A proline set within a helix is the most distinctive residue of this site on an ABM domain-containing protein from Actinomycetota. Glycines and alanines surround it, so much of the nearby surface consists of backbone and methyl groups.

Target sequence: MPIVVVFDFPGEDIAKYHKVFELGGPAVNAQPSRFDHVCYQTDNGFTVIDVWEDEASFRAFGSVIGPALAGAGLGPKPTVHPLVATMGRDGKQVIY

The starting design, an 82-residue minibinder: QRARSDEEVEEIMERFEEVALEAIEERLRESDDDDGGGGDAERLLRLYRNFARIVRWLYYYFDVDFSVSELVVLFPSYLRLQ

Predicted complex (target, then binder):
Amino acid sequence: MPIVVVFDFPGEDIAKYHKVFELGGPAVNAQPSRFDHVCYQTDNGFTVIDVWEDEASFRAFGSVIGPALAGAGLGPKPTVHPLVATMGRDGKQVIY
Amino acid sequence: QRARSDEEVEEIMERFEEVALEAIEERLRESDDDDGGGGDAERLLRLYRNFARIVRWLYYYFDVDFSVSELVVLFPSYLRLQ
């Protein structure tokens, strides 16, 4: 069952977000089970919203992203939610 | 299912702590004990505690499987970025 994962990084500099991708390299990007990734600026930090194929694929990603997160000094506390629906630029809603 | 139980995580973190504190102590000796390193010691201990908190969160919220050896490599990398 697809999931939405929310990572809040209150008080953290967005430079650390970019550092994670530097440290993790191509493996962080090459995740076929990650359907979508959005990062946005908040008042004092930033938030990442991921959409994953299932919770198992998300948890397995921890071995890929964990070293990069630790190296960048980011300790996210993700919240996991069931995916209900998506709709992109084509206007076609997909319900899960 | 997590790769490690909470007890296994704490055992790894206790072993890592011994290595990390020894490394911090060694760095402080390089700064000369007579000049004092109170501010540096306090800063390094704070950075260690924050790194340990991050690692525990990664164990808990991700299915990570860090060994003590991996943590020993990651900690200096973390320090350089602070």

None of these binders has been made or assayed, and all structures and binding effects are computed. The model finds no reliable placement on the target for the starting design. Each variant is built on, and compared with, the best design so far, called the working design.

## Variant 1: L74A

With L74A, in the binder's third helix, computed binding goes up sharply. The binder now takes a defined position, with its A74 just grazing target P67 and G71. The chains come close here, so leucine probably holds them apart where a methyl group fits. The substitution is carried forward.

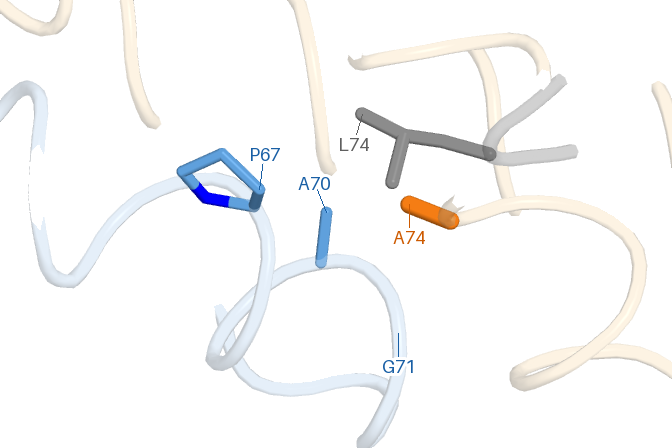
Binder L74A beside target P67, A70 and G71, with the old side chain in gray, the new one in orange and target residues in blue. Only one of the repeated predictions is pictured each time, with dashes for its possible hydrogen bonds; the description keeps to bonds found in a majority of the models.

## Variant 2: L58I

L58I, in the binder's second helix, ranks worse. Leucine rests against target L69, A70 and G75, while isoleucine meets G66, A70 and P76. Binder I54 and Y61 gain contacts, but binder W57 loses its hydrogen bond to the target G75 backbone, F62 leaves target P78, and D63 loses its salt bridge to target R59. Branching nearer the backbone seems to shift the whole face, and leucine stays.

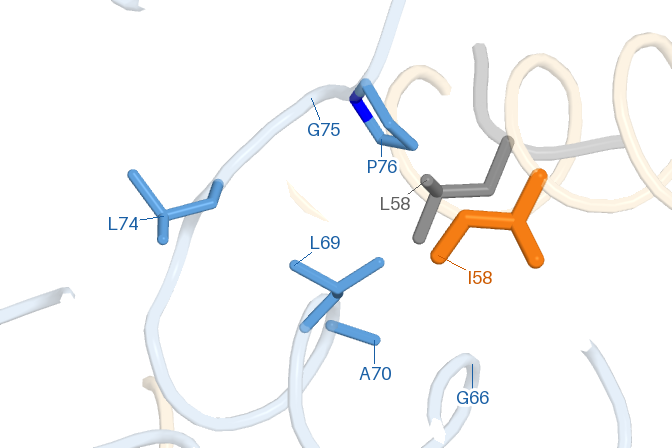
Binder L58I with target G66, L69, A70, G75 and P76.

## Variant 3: Y78F

Predicted binding is essentially unchanged by Y78F, in the third helix. Either ring lies against target G71 and G73, and the hydrogen bond to G71 survives because it runs between backbones. The hydroxyl appears to add little. The working design keeps tyrosine.

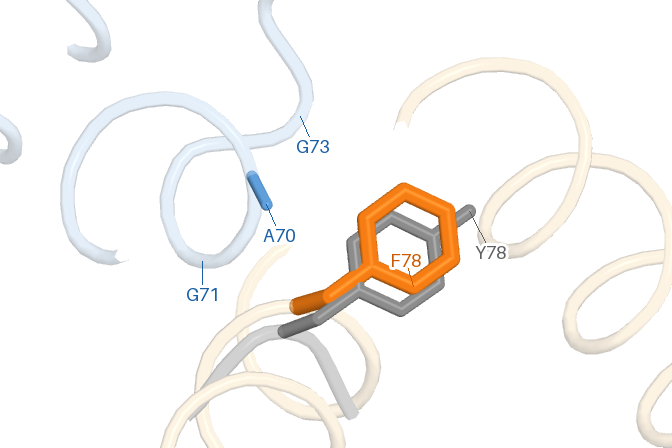
Binder Y78F near target A70, G71 and G73.

## Variant 4: F62Y

Predicted affinity falls with F62Y, in the second helix. Phenylalanine occupies a largely nonpolar patch formed by target F7, F58, G62, I65, L69, P76 and P78. Tyrosine keeps these contacts except P76, and binder D65 loses a backbone hydrogen bond to target S63. The hydroxyl may be awkward to bury among such neighbors, and F62 is retained.

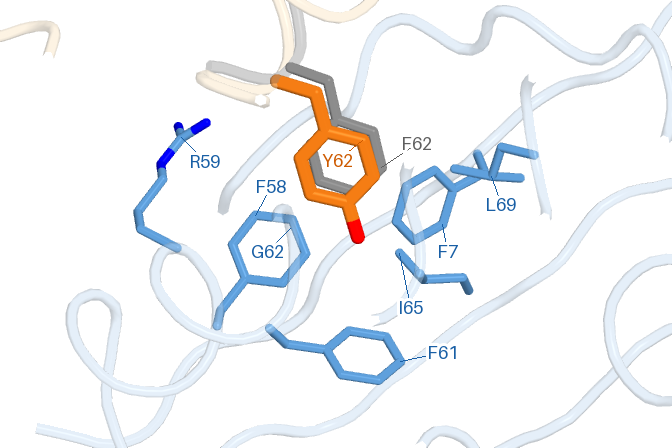
Binder F62Y among target F7, F58, G62, I65 and L69.

## Variant 5: F51L

F51L, also in the second helix, ranks far worse and is dropped. The phenylalanine touches target A70, and with leucine the model can no longer place the binder reliably. That small contact hardly explains so large a loss, so the ring may also support the binder's own fold.

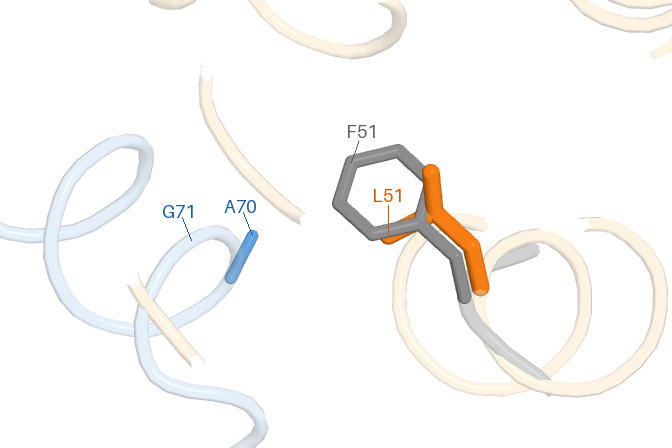
Binder F51L, laid onto the earlier design's pose, with target A70 and G71.

## Variant 6: V55E

Computed binding goes down steeply with V55E, in the second helix. Valine only brushes target A70, yet glutamate leaves the complex without a dependable arrangement. A charge is probably hard to accommodate between this nonpolar surface and the binder's hydrophobic residues. Valine stays.

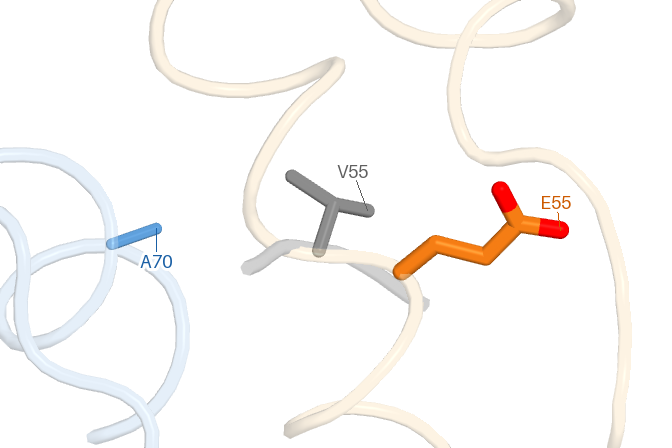
Binder V55E next to target A70.

## Variant 7: I54M

I54M makes the design much less likely to bind, by the model. From the second helix, isoleucine meets G73 in a target loop, whereas the methionine variant has no trustworthy docking. A compact, branched side chain may suit this spot better than a long, flexible one, and I54 is kept.

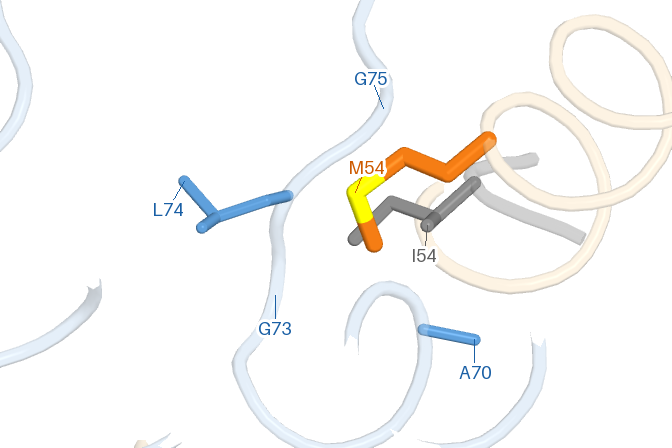
Binder I54M with target A70, G73, L74 and G75.

## Variant 8: V64N+E70I

Predicted binding is greatly reduced by V64N+E70I. In the working design, loop residue V64 covers target G62 and G66, and E70 in the third helix leans on target P67. With both replaced, the binder's placement becomes uncertain. Either the polar amide or the branched isoleucine could be responsible, and neither is adopted.

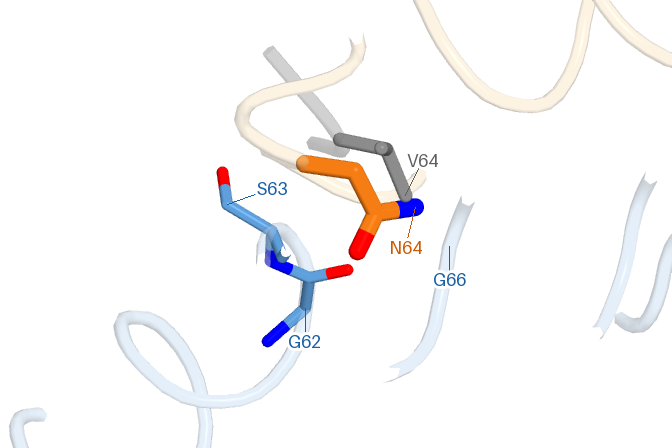
Binder V64N, laid onto the earlier design's pose, with target G62, S63 and G66.

## Variant 9: V55E+D63E

The pair V55E+D63E ranks far worse and is discarded. Beforehand, binder V55 lightly touches target A70 and loop residue D63 forms a salt bridge with target R59; afterward, no convincing complex emerges. V55E alone already has this effect, so the variant says little about lengthening the acid at position 63.

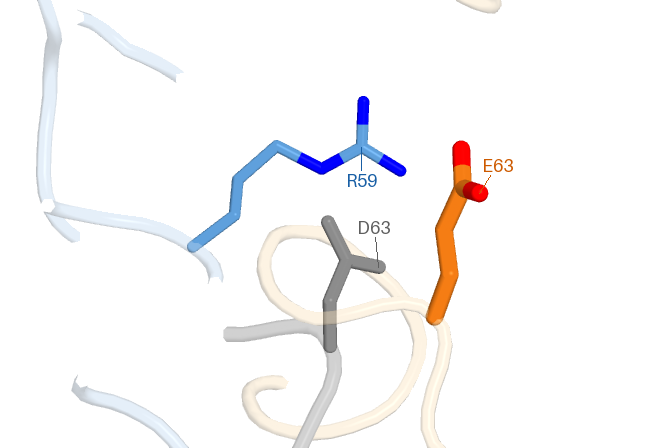
Binder D63E beside target R59.

## Variant 10: F66I

Predicted affinity rises with F66I, in the loop between the binder's second and third helices. Phenylalanine contacts target G66, P67 and A70, and isoleucine keeps G66 and P67. The salt bridge from binder D63 to target R59 also disappears, so it seems dispensable. Lost contacts do not explain the gain, though the smaller side chain may sit more easily against the target helix. F66I joins the working design.

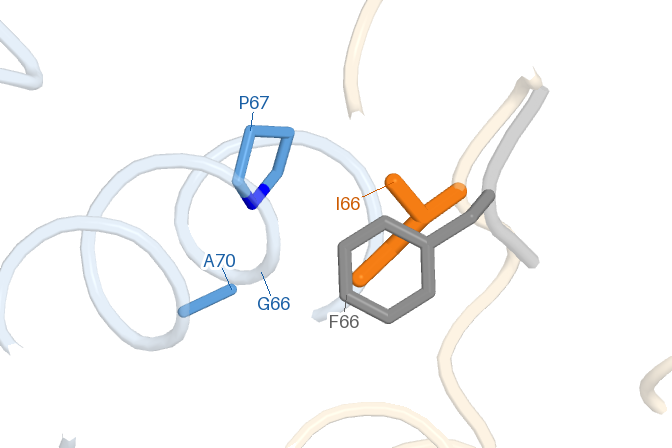
Binder F66I with target G66, P67 and A70.

## Variant 11: L58I

L58I, now in the presence of F66I, again ranks worse. As before, the side chain trades target L69 and G75 for G66 and P76 while keeping A70. Binder I54 touches more of the target, but the hydrogen bond from binder W57 to target G75 and the contact of binder F62 with target P78 are lost. The repeat suggests that leucine's shape matters, and it is retained.

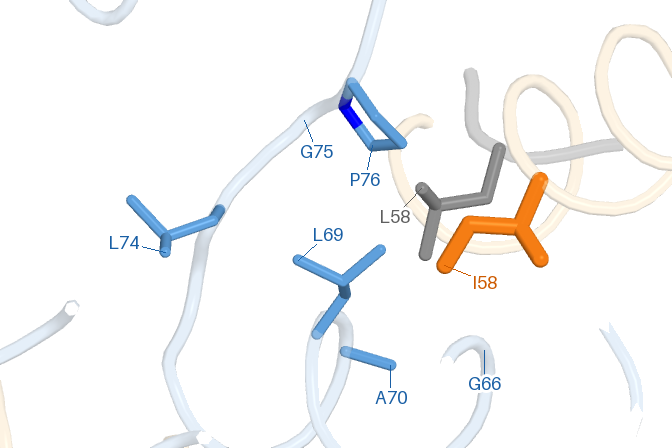
Binder L58I amid target G66, L69, A70, L74, G75 and P76.

## Variant 12: D35E+D65P

Predicted binding is improved by D35E+D65P, both in binder loops. Position 35 has no lasting target contact with either residue. Binder D65 only skims target S63, whereas proline settles against G62 and S63. Binder A74 also comes to rest on target A70, while W57 leaves target K77. Proline may stiffen the loop and add nonpolar surface, but neither substitution is tried alone, so the credit cannot be divided. Both are carried forward.

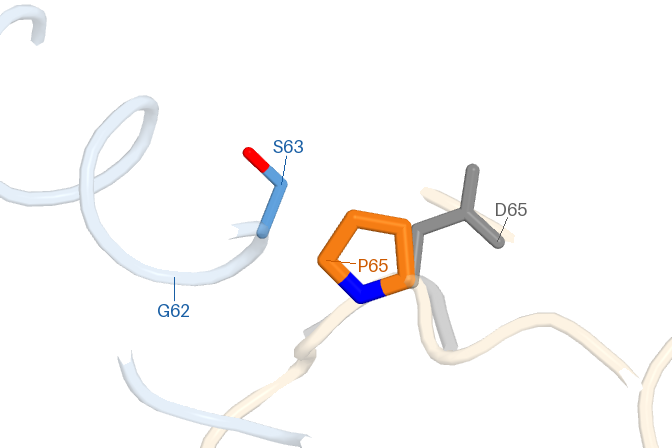
Binder D65P beside target G62 and S63.

## Variant 13: L81N

With L81N, in the third helix, computed binding goes down. Leucine lies against target K19 and A72. Asparagine still touches K19 and adds a hydrogen bond to it, but gives up A72. A bond that must compete with water probably does not repay the lost nonpolar contact, and leucine stays.

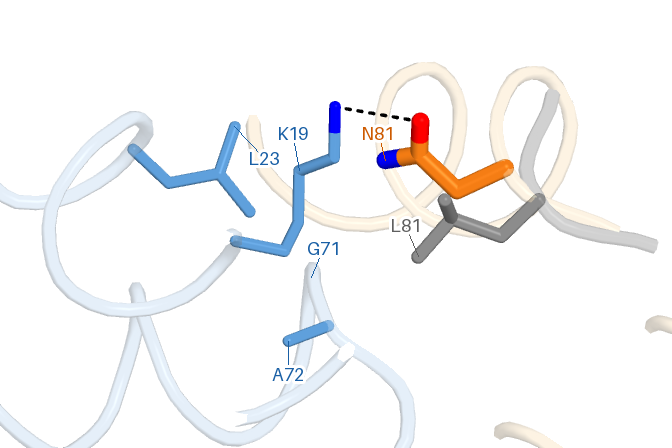
Binder L81N with target K19, L23, G71 and A72.

## Variant 14: V19D

V19D, in the binder's first helix, ranks far worse and is rejected. Neither residue stays in contact with the target, yet the interface shifts. Binder F62 loses target F7 and P76 and its backbone hydrogen bond to R59. Binder Y61 takes up a backbone bond to target R59 and touches P78, and binder W57 meets target K77. The charge plausibly disturbs the packing of the binder's helices.

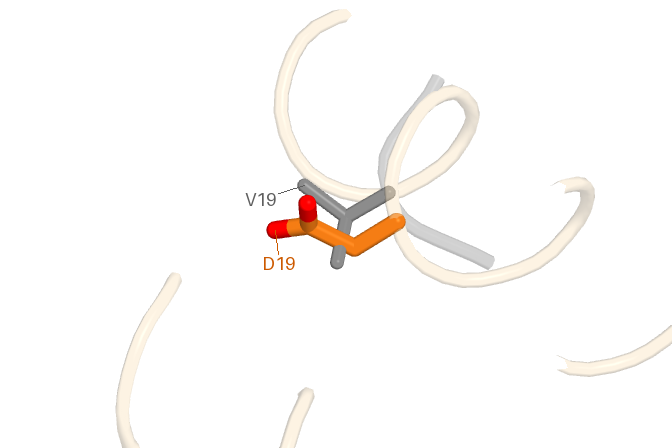
Binder V19D, with no target residue close enough to be drawn.

## Variant 15: E70K

Predicted affinity falls a long way with E70K. Glutamate rests on target P67, and with lysine the model finds no reliable binding position. No salt bridge to the target is at stake, so the contacts leave the size of the loss unexplained. Glutamate may help stabilize the binder's third helix, and it is kept.

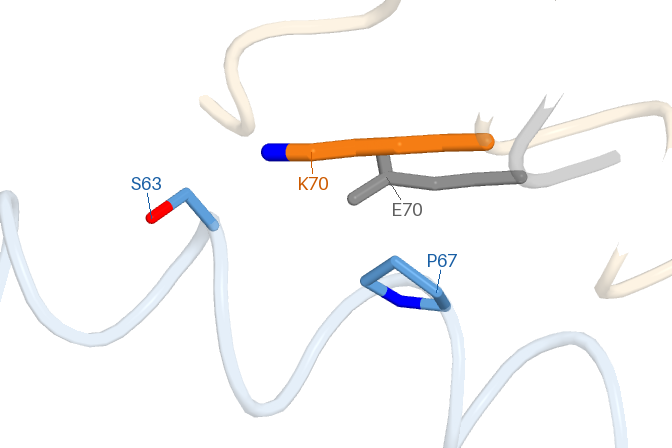
Binder E70K near target S63 and P67.

## Variant 16: A74S

A74S leaves the design far less likely to bind, by the model. The binder's alanine sits against target A70, while the serine variant cannot be placed with confidence. Serine is only a little larger, so its polarity is the likelier problem. Given the earlier result with leucine, the position appears to need a side chain both small and nonpolar. Alanine remains.

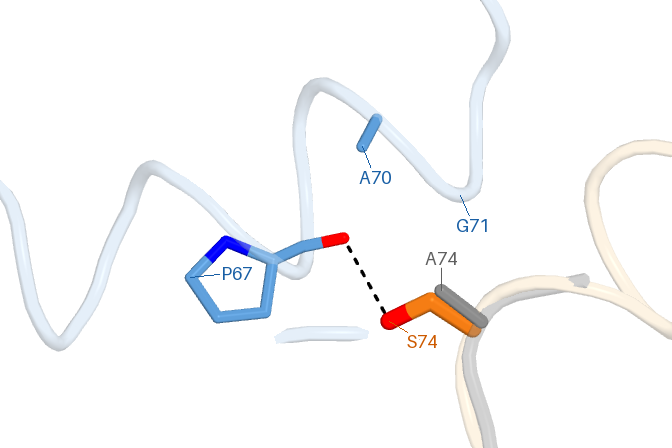
Binder A74S with target P67, A70 and G71.

## Variant 17: D32S

D32S, in the first helix, ranks better. Neither residue makes a persistent target contact. Elsewhere, binder I54 gains target L74, while binder W57 loses its hydrogen bond to target G75 and binder F62 loses target P76. These shifts do not clearly account for the gain, although removing a charge from a run of aspartates may ease repulsion within the binder. The substitution is kept.

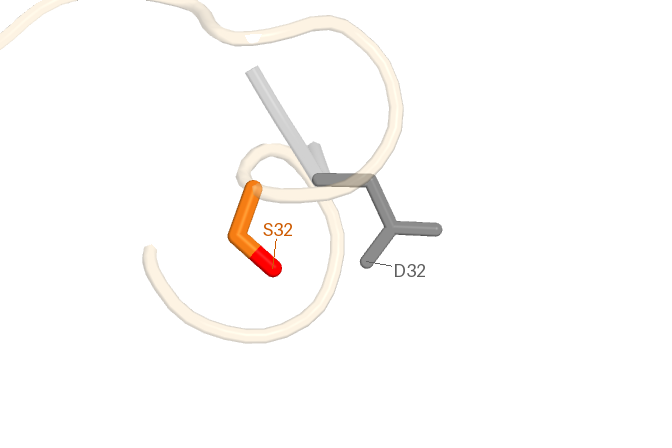
Binder D32S, with no target residue near enough to be shown.

## Variant 18: I66T

Predicted binding is sharply reduced by I66T. Isoleucine covers target G66 and P67, and threonine leaves the binder with no well-defined position. Both branch next to the backbone, and the larger phenylalanine also supports a defined complex, so the likely cause is exchanging nonpolar bulk for a hydroxyl. Isoleucine stays.

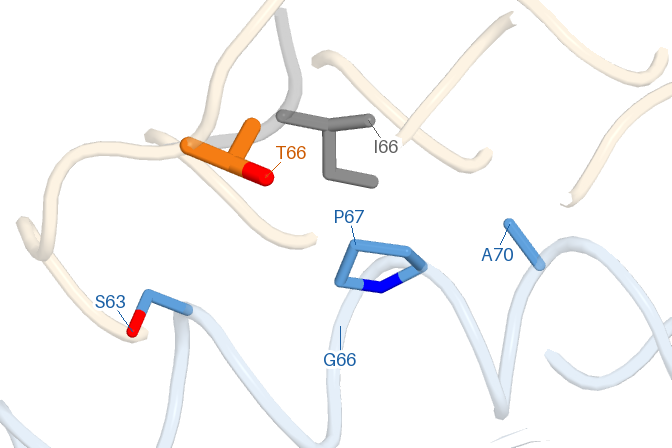
Binder I66T with target S63, G66, P67 and A70.

## The final design and what the target favors

The best design overall is variant 17, which carries D32S+D35E+D65P+F66I+L74A. It ranks far better than the start, and its interface is predicted with confidence.

Final sequence: QRARSDEEVEEIMERFEEVALEAIEERLRESSDDEGGGGDAERLLRLYRNFARIVRWLYYYFDVPISVSELVVAFPSYLRLQ

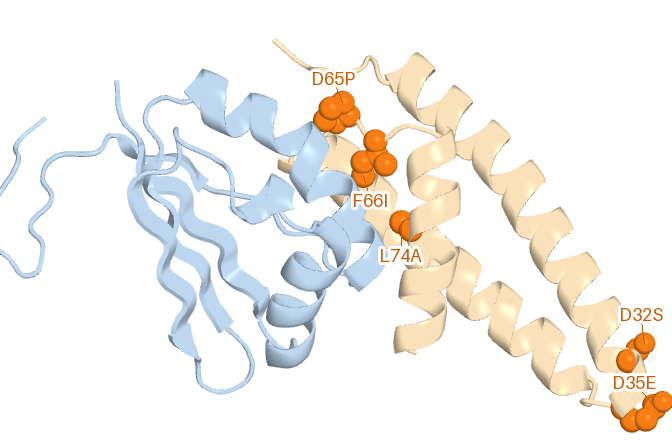
The whole final complex, with the target in pale blue, the binder in pale orange and the side chains that differ from the start as orange spheres.

The predictions favor a closely fitted, mostly nonpolar face around the target's glycine-rich helix and the loop after it. On the binder's second helix, they favor phenylalanine at 62 against target F7, F58, I65, L69 and P78, and leucine at 58 against target L69, A70 and G75. Binder F51, I54 and V55 are each preferred to the replacement tried. Binder W57 and Y61 touch the target loop, but their importance is untested.

In the binder's connecting loop, the compact nonpolar V64, P65 and I66 cover target G62, S63, G66 and P67, though only position 66 is tested alone. On the third helix, the model favors alanine at 74 against target A70, glutamate at 70 beside target P67, and leucine at 81 against target K19 and A72. Binder position 78 accepts tyrosine or phenylalanine, with its backbone hydrogen-bonded to target G71.

The predictions argue against bulk at binder position 74, hydroxyls at 62, 66 or 74, an amide at 81, lysine at 70, and an acid at 55 or, away from the interface, at 19. Across these variants, the shape and fit of nonpolar side chains appear to count for more than an extra salt bridge or side-chain hydrogen bond.